Changing a minibinder against Immunity protein 8

The target is Immunity protein 8 of a polymorphic toxin system from Betaproteobacteria.

Target sequence: MKAKVKSFDLGGTVGVFEYVPEDQDCFCLWMTFVIGSVVSDGGDYFRLMICTPGWLKNNLAYMSWGRHMLIVNDGYKPQSIIDYVGEFLASLDEKDWPALAAKISRVMEWEFEDYKN

Starting minibinder: MAKRKRLDLTGFDAWEVSMPLKRELRRAGVDSKTARRLRILVKRLLDGGEVDYDAIVEILRRHGIDFEEIVREVQQ

All structures here are computed, and each gain or loss in binding is a model's estimate rather than a measurement.

Problem: Binder A14 rests against target Y45, while binder D31 grazes target Y115 and N117. What do A14S and D31N do?

Solution: The mutant is predicted to weaken binding. It cannot be placed reliably on the target, and neither change can be blamed alone.

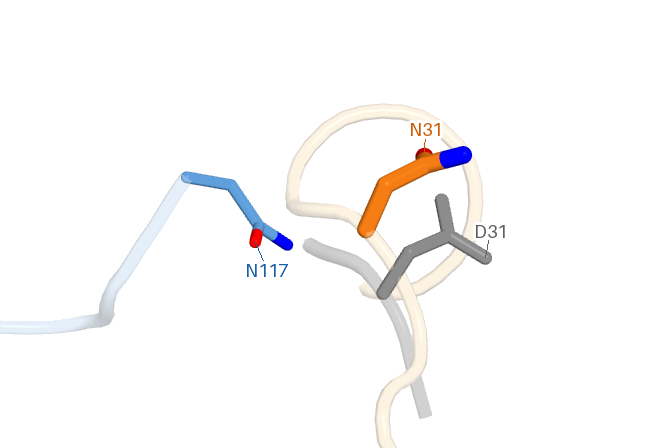
D31N near target N117, with the old side chain gray, the new one orange and target residues blue. Dashes in these pictures mark polar contacts in a single prediction; the text counts only contacts that most of the models share.

Problem: Binder S18 brushes target Y45 and E111, and binder L25 lies against target Y115, hydrogen bonding to it through its backbone. How do S18R and L25W fare?

Solution: They underperform in silico. The binding mode is uncertain, though either larger side chain might crowd the first helix's interface.

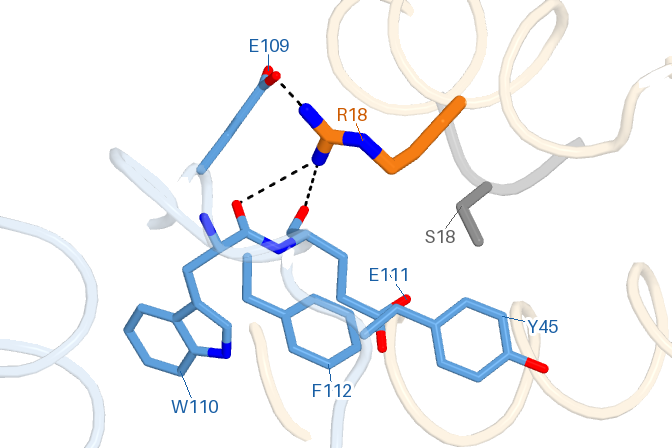
S18R with target Y45, E111 and F112.

Problem: On the second helix, binder R36 and R39 both form salt bridges to target D44 and touch F112, with R39 also pairing with target E111. What follows from R36H and R39F?

Solution: The pair is predicted to destabilize the complex. No dependable arrangement emerges, perhaps because acidic target residues lose their positive partners.

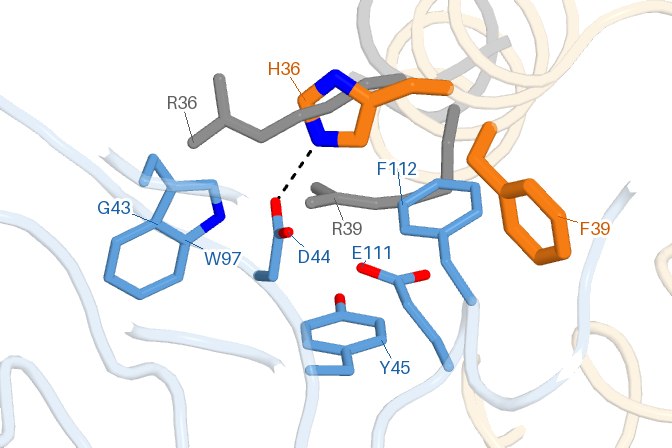
R36H and R39F with target D44, E111 and F112.

Problem: Binder W15 nestles among target Y45, F46, R47, E109 and E111. What is the effect of W15F?

Solution: It comes out behind in the prediction, with its placement unresolved. The smaller ring probably fills this site less well.

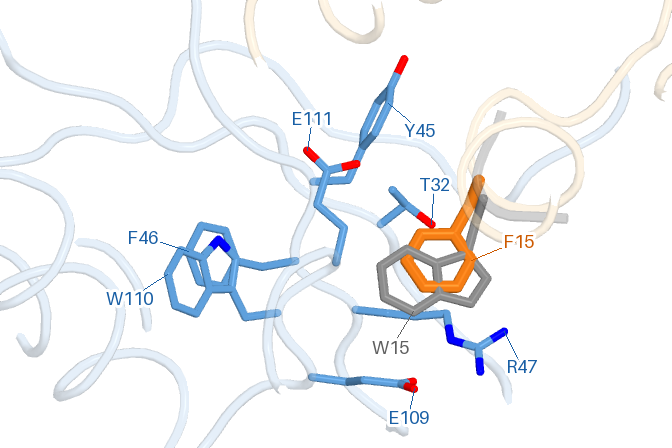
W15F with target Y45, F46, R47, E109 and E111.

Problem: Binder R26 hydrogen bonds to the backbone of target D114, and both it and binder A35 touch target Y115. What about R26H with A35V?

Solution: Binding is predicted to diminish. Without a trustworthy structure, histidine's shorter reach and valine's added bulk are both possible causes.

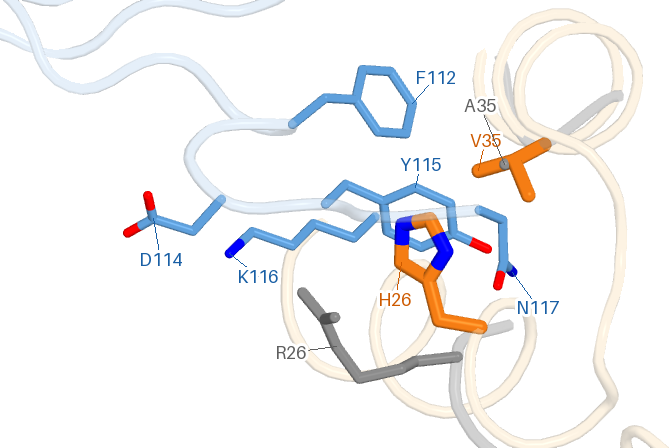
R26H and A35V, overlaid on the earlier pose, with target D114 and Y115.

Problem: The backbone of binder V30 hydrogen bonds to target Y115, and binder R36 meets target D44 and F112. How do V30F and R36Y compare?

Solution: Predicted binding is about level, so the starting design stays. The binder shifts: F30 finds no lasting partner, Y36 moves against target V34 and G42, and binder M19 reaches target F112 and Y115. New contacts may offset those lost.

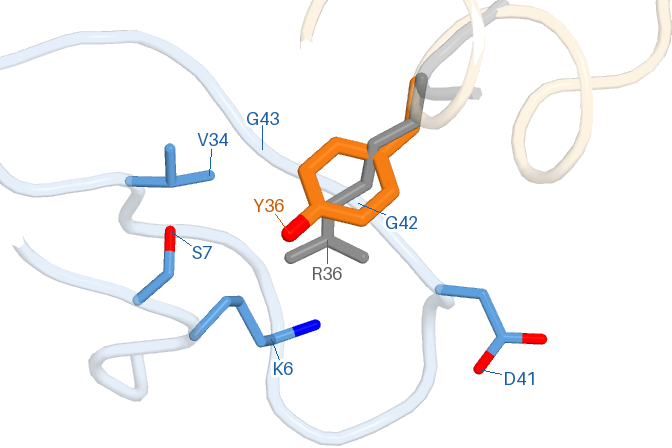
R36Y near target V34 and G42, with the old binder overlaid on the new pose.

Problem: Binder G11 has no stable contact, while binder R39 pairs with target D44 and E111 and touches G43, Y45 and F112. What do G11A and R39H bring?

Solution: The mutant outperforms in silico and becomes the best design so far. The binder repositions, with A11 touching target Y45 and bonding through its backbone to target D9. H39 hydrogen bonds to target E111 and Y115 and lies against F112. Alanine may steady the first helix while histidine suits the aromatic surroundings, but their contributions cannot be separated.

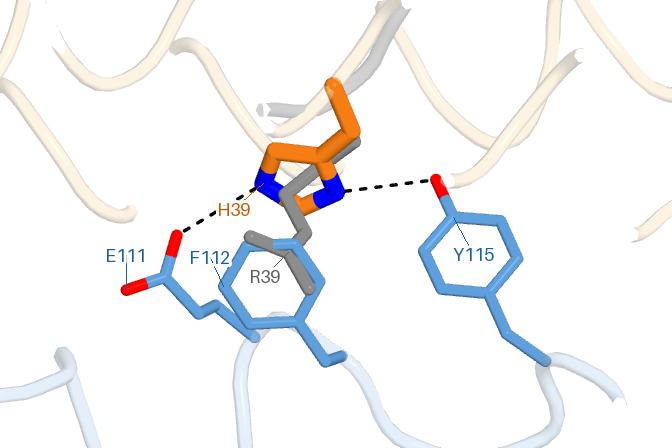
R39H with target E111, F112 and Y115, the old binder overlaid on the new pose.

Problem: Binder W15 now also touches target T32 and hydrogen bonds to the backbone of E109, while binder H39 bonds to target E111 and Y115. What happens with W15F and H39M?

Solution: Predicted binding weakens sharply. The model cannot settle on a complex, plausibly because both changes remove hydrogen-bonding ring nitrogens.

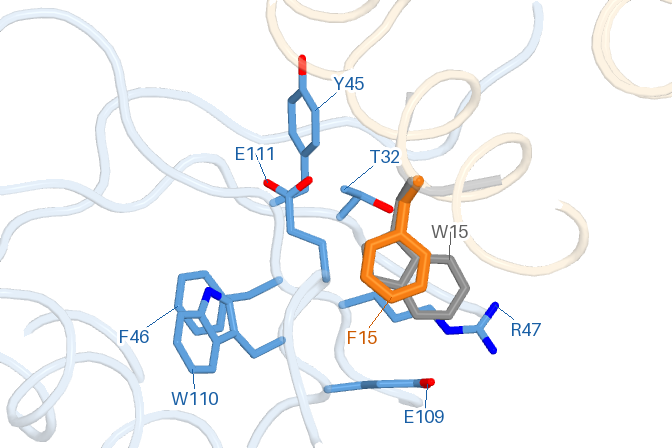
W15F with target T32, Y45, R47 and E109.

Problem: The methyl group of binder A14 sits against target Y45. What does A14G do?

Solution: It is predicted to diminish binding. Glycine only skims target Y45, and binder A11 and F12 lose their backbone bonds to target D9. Removing the methyl probably costs both packing and helix rigidity.

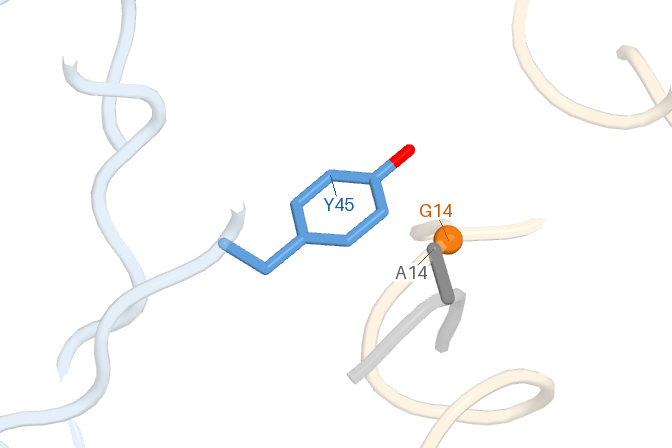
A14G beside target Y45.

Problem: Binder F12 touches target L10, G11, W30 and T32 and bonds through its backbone to D9. Binder K43 forms salt bridges with target D44 and E111. How do F12S and K43R fare?

Solution: Together they are predicted to strengthen binding, and both are kept. S12 forms a hydrogen-bond network with target D9, G11, T32 and R47. R43 retains the salt bridges and meets target Y45. A small hydroxyl seems suited to this polar strand edge, though either change could carry the gain.

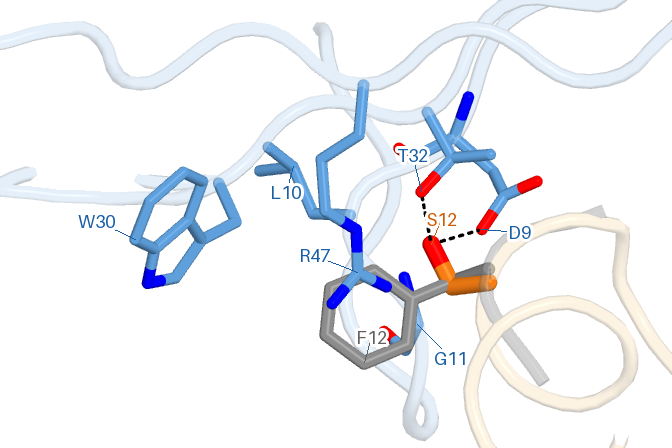
F12S with target D9, G11, T32 and R47.

Problem: Binder S32 hydrogen bonds to the backbone of target K116, and binder K33 lightly touches target K116 and N117. What results from S32P and K33S?

Solution: The mutant comes out behind in the prediction. P32 merely grazes target Y115, and S33 has no regular partner. Proline cannot donate a hydrogen bond, which may explain part of the loss.

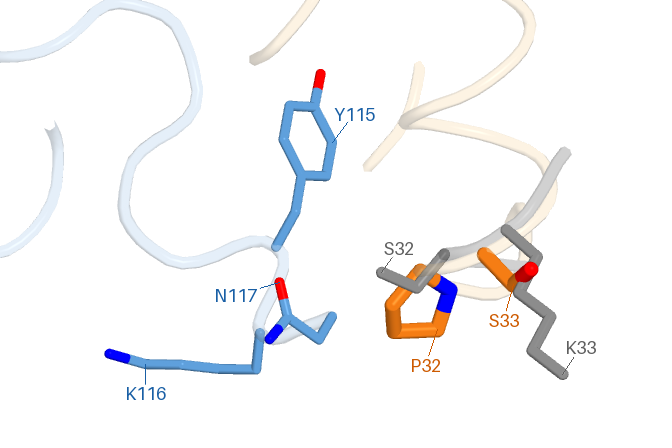
S32P and K33S with target Y115, K116 and N117.

Problem: Binder T10 skims target D9 and G11, and the contacts of binder W15 now include target W110. What do T10S and W15F do?

Solution: They are predicted to destabilize the complex. S10 sits much like threonine, but F15 misses target W110 and binder S12 loses its bond to target R47, suggesting a looser fit.

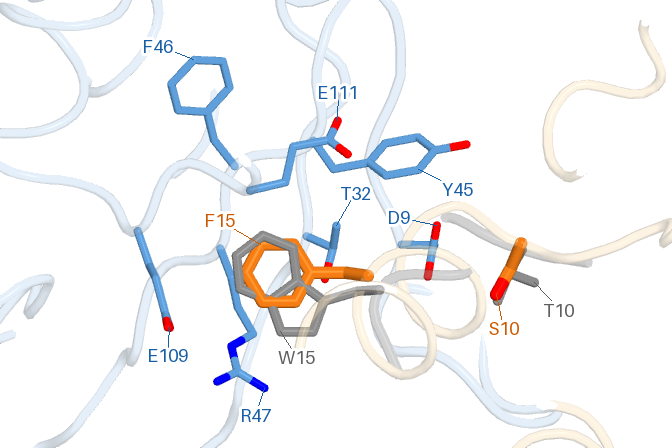
W15F and T10S with target D9, Y45, R47 and E109.

Problem: Binder W15 spans target Y45 to R47 and E109 to E111. What if W15F is made with T10 left in place?

Solution: This also underperforms in silico. The same contacts with target W110 and R47 disappear, so those losses do not require T10S. Tryptophan's larger ring appears necessary to span the site.

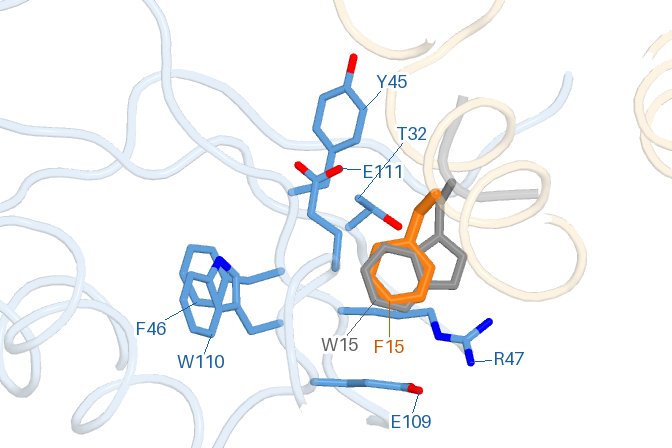
W15F with target Y45, R47, W110 and E111.

Problem: Binder K22 hydrogen bonds to the backbone of target E111 and E113 and lies along Y115. What is the effect of K22Q?

Solution: A large drop in binding is predicted. Q22 still touches target Y115 but makes neither bond. Lysine's long, positively charged side chain probably suits the backbone carbonyls of this acidic loop better than a shorter, neutral amide.

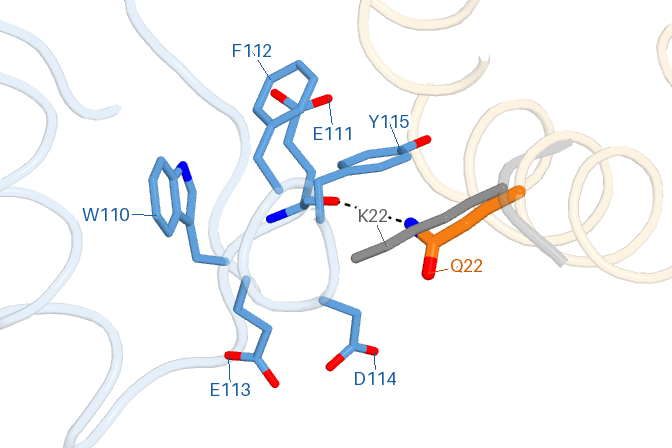
K22Q with target E111, E113 and Y115.

Problem: Binder D13 has no persistent contact with the target. How does D13Y fare?

Solution: It comes out far behind in the prediction, with no reliable placement. The contacts do not explain why.

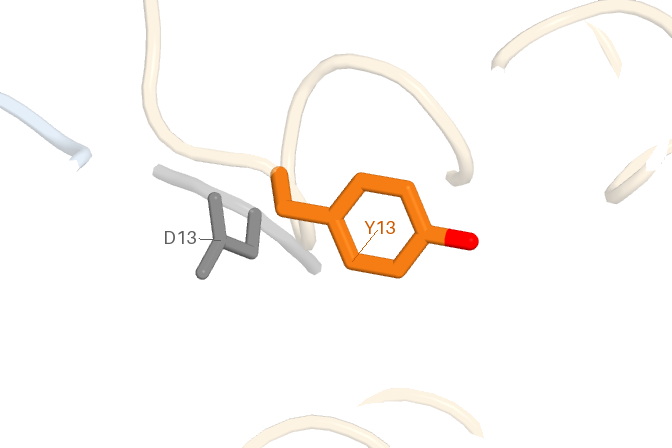
D13Y, with no target residue near enough to draw.

Problem: Binder S18 makes only glancing contact with target Y45 and E111. What does S18I do?

Solution: It is predicted to boost binding and joins the best design so far. I18 touches those residues just as lightly, while binder R36 gains a hydrogen bond to the backbone of target K116. The local contacts offer no clear explanation, although a nonpolar side chain may help seat the helix.

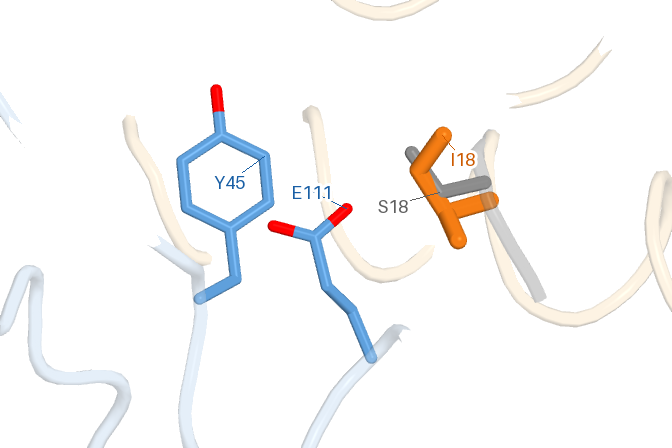
S18I with target Y45 and E111.

Problem: Binder S12 hydrogen bonds to target D9, G11, T32 and R47, and binder D47 to target Y45. What follows from S12L and D47Q?

Solution: The complex is predicted to be greatly destabilized. Q47 touches target Y45 and bonds to the backbone of G43, but L12 loses hold of the target and binder A11 loses its contacts too. The missing hydroxyl is a likely cause, though it is not isolated here.

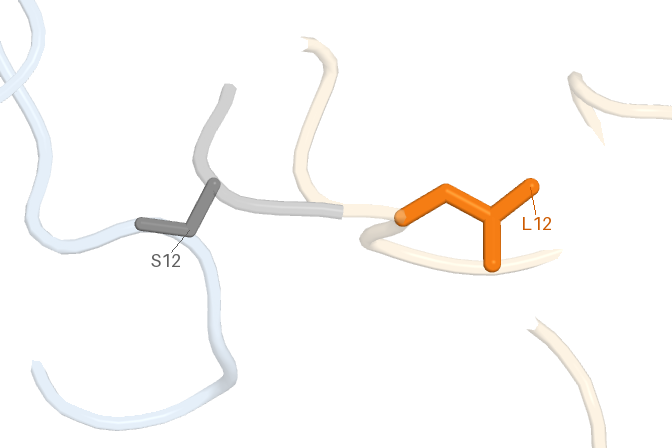
S12L, with the old binder overlaid on the new pose and no target residue near enough to draw.

Problem: Binder A14 still rests on target Y45. What about A14T?

Solution: Predicted binding weakens. T14 keeps the contact, so the reason is unclear, though a branched, polar side chain may fit the helix less comfortably.

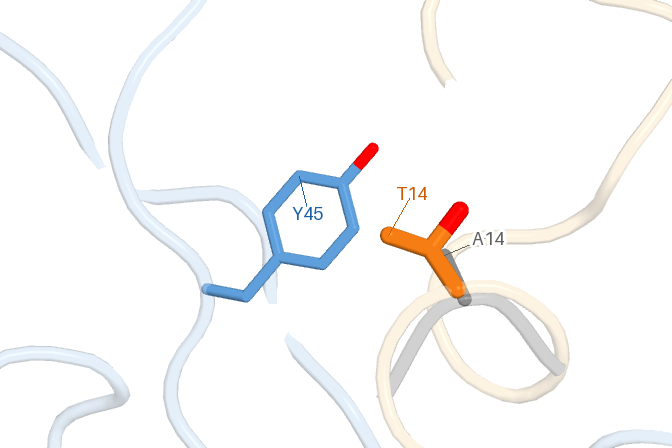
A14T beside target Y45.

Problem: Binder S12 bonds to target D9, G11, T32 and R47, while binder A35 touches target Y115. What do S12R and A35S do?

Solution: The mutant underperforms badly in silico. S35 keeps its contact, but R12 only leans on target L10 and G11, and binder E16 loses its salt bridge to target R47. Arginine is probably too large for serine's network, although A35S may contribute.

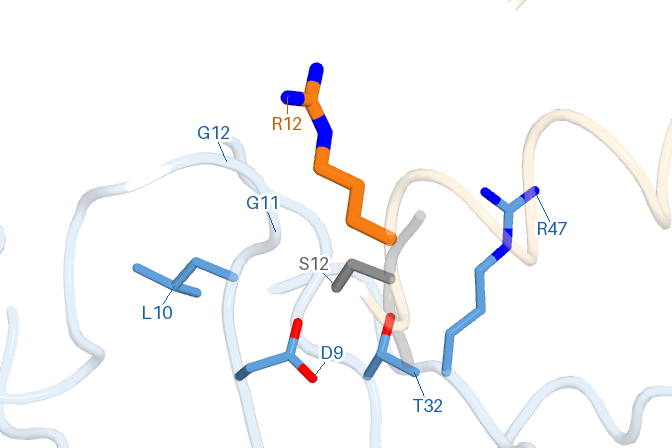
S12R with target D9, L10, G11, T32 and R47.

The best design overall carries G11A, F12S, S18I, R39H and K43R. It is predicted to bind far more strongly than the start, with a confidently modelled interface.

Final minibinder: MAKRKRLDLTASDAWEVIMPLKRELRRAGVDSKTARRLHILVRRLLDGGEVDYDAIVEILRRHGIDFEEIVREVQQ

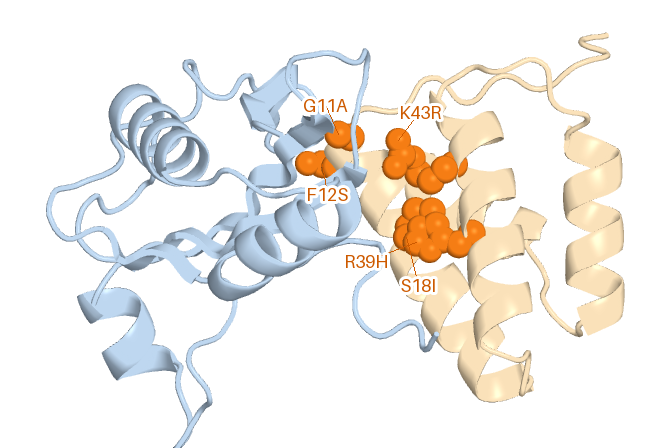
The final complex, with the target pale blue, the binder pale orange and changed side chains as orange spheres.

The predictions favor small residues where the binder's first helix meets the target's strands: A11 and A14 against target Y45, and S12 bonding around target D9 and T32. They favor tryptophan at binder position 15, between target Y45 and W110, lysine at 22 for the backbone of target E111 and E113, and isoleucine over serine at 18. On the second helix, the preferred design has H39 among target E111, F112 and Y115, R43 pairing with target E111, and S32 bonding to target K116, although these positions were only changed alongside others.

On the binder, the predictions argue against phenylalanine at 15, glutamine at 22, tyrosine at 13, and glycine or threonine at 14. Less certainly, since the evidence comes from paired changes, they also disfavor bulky residues at 12 and proline at 32.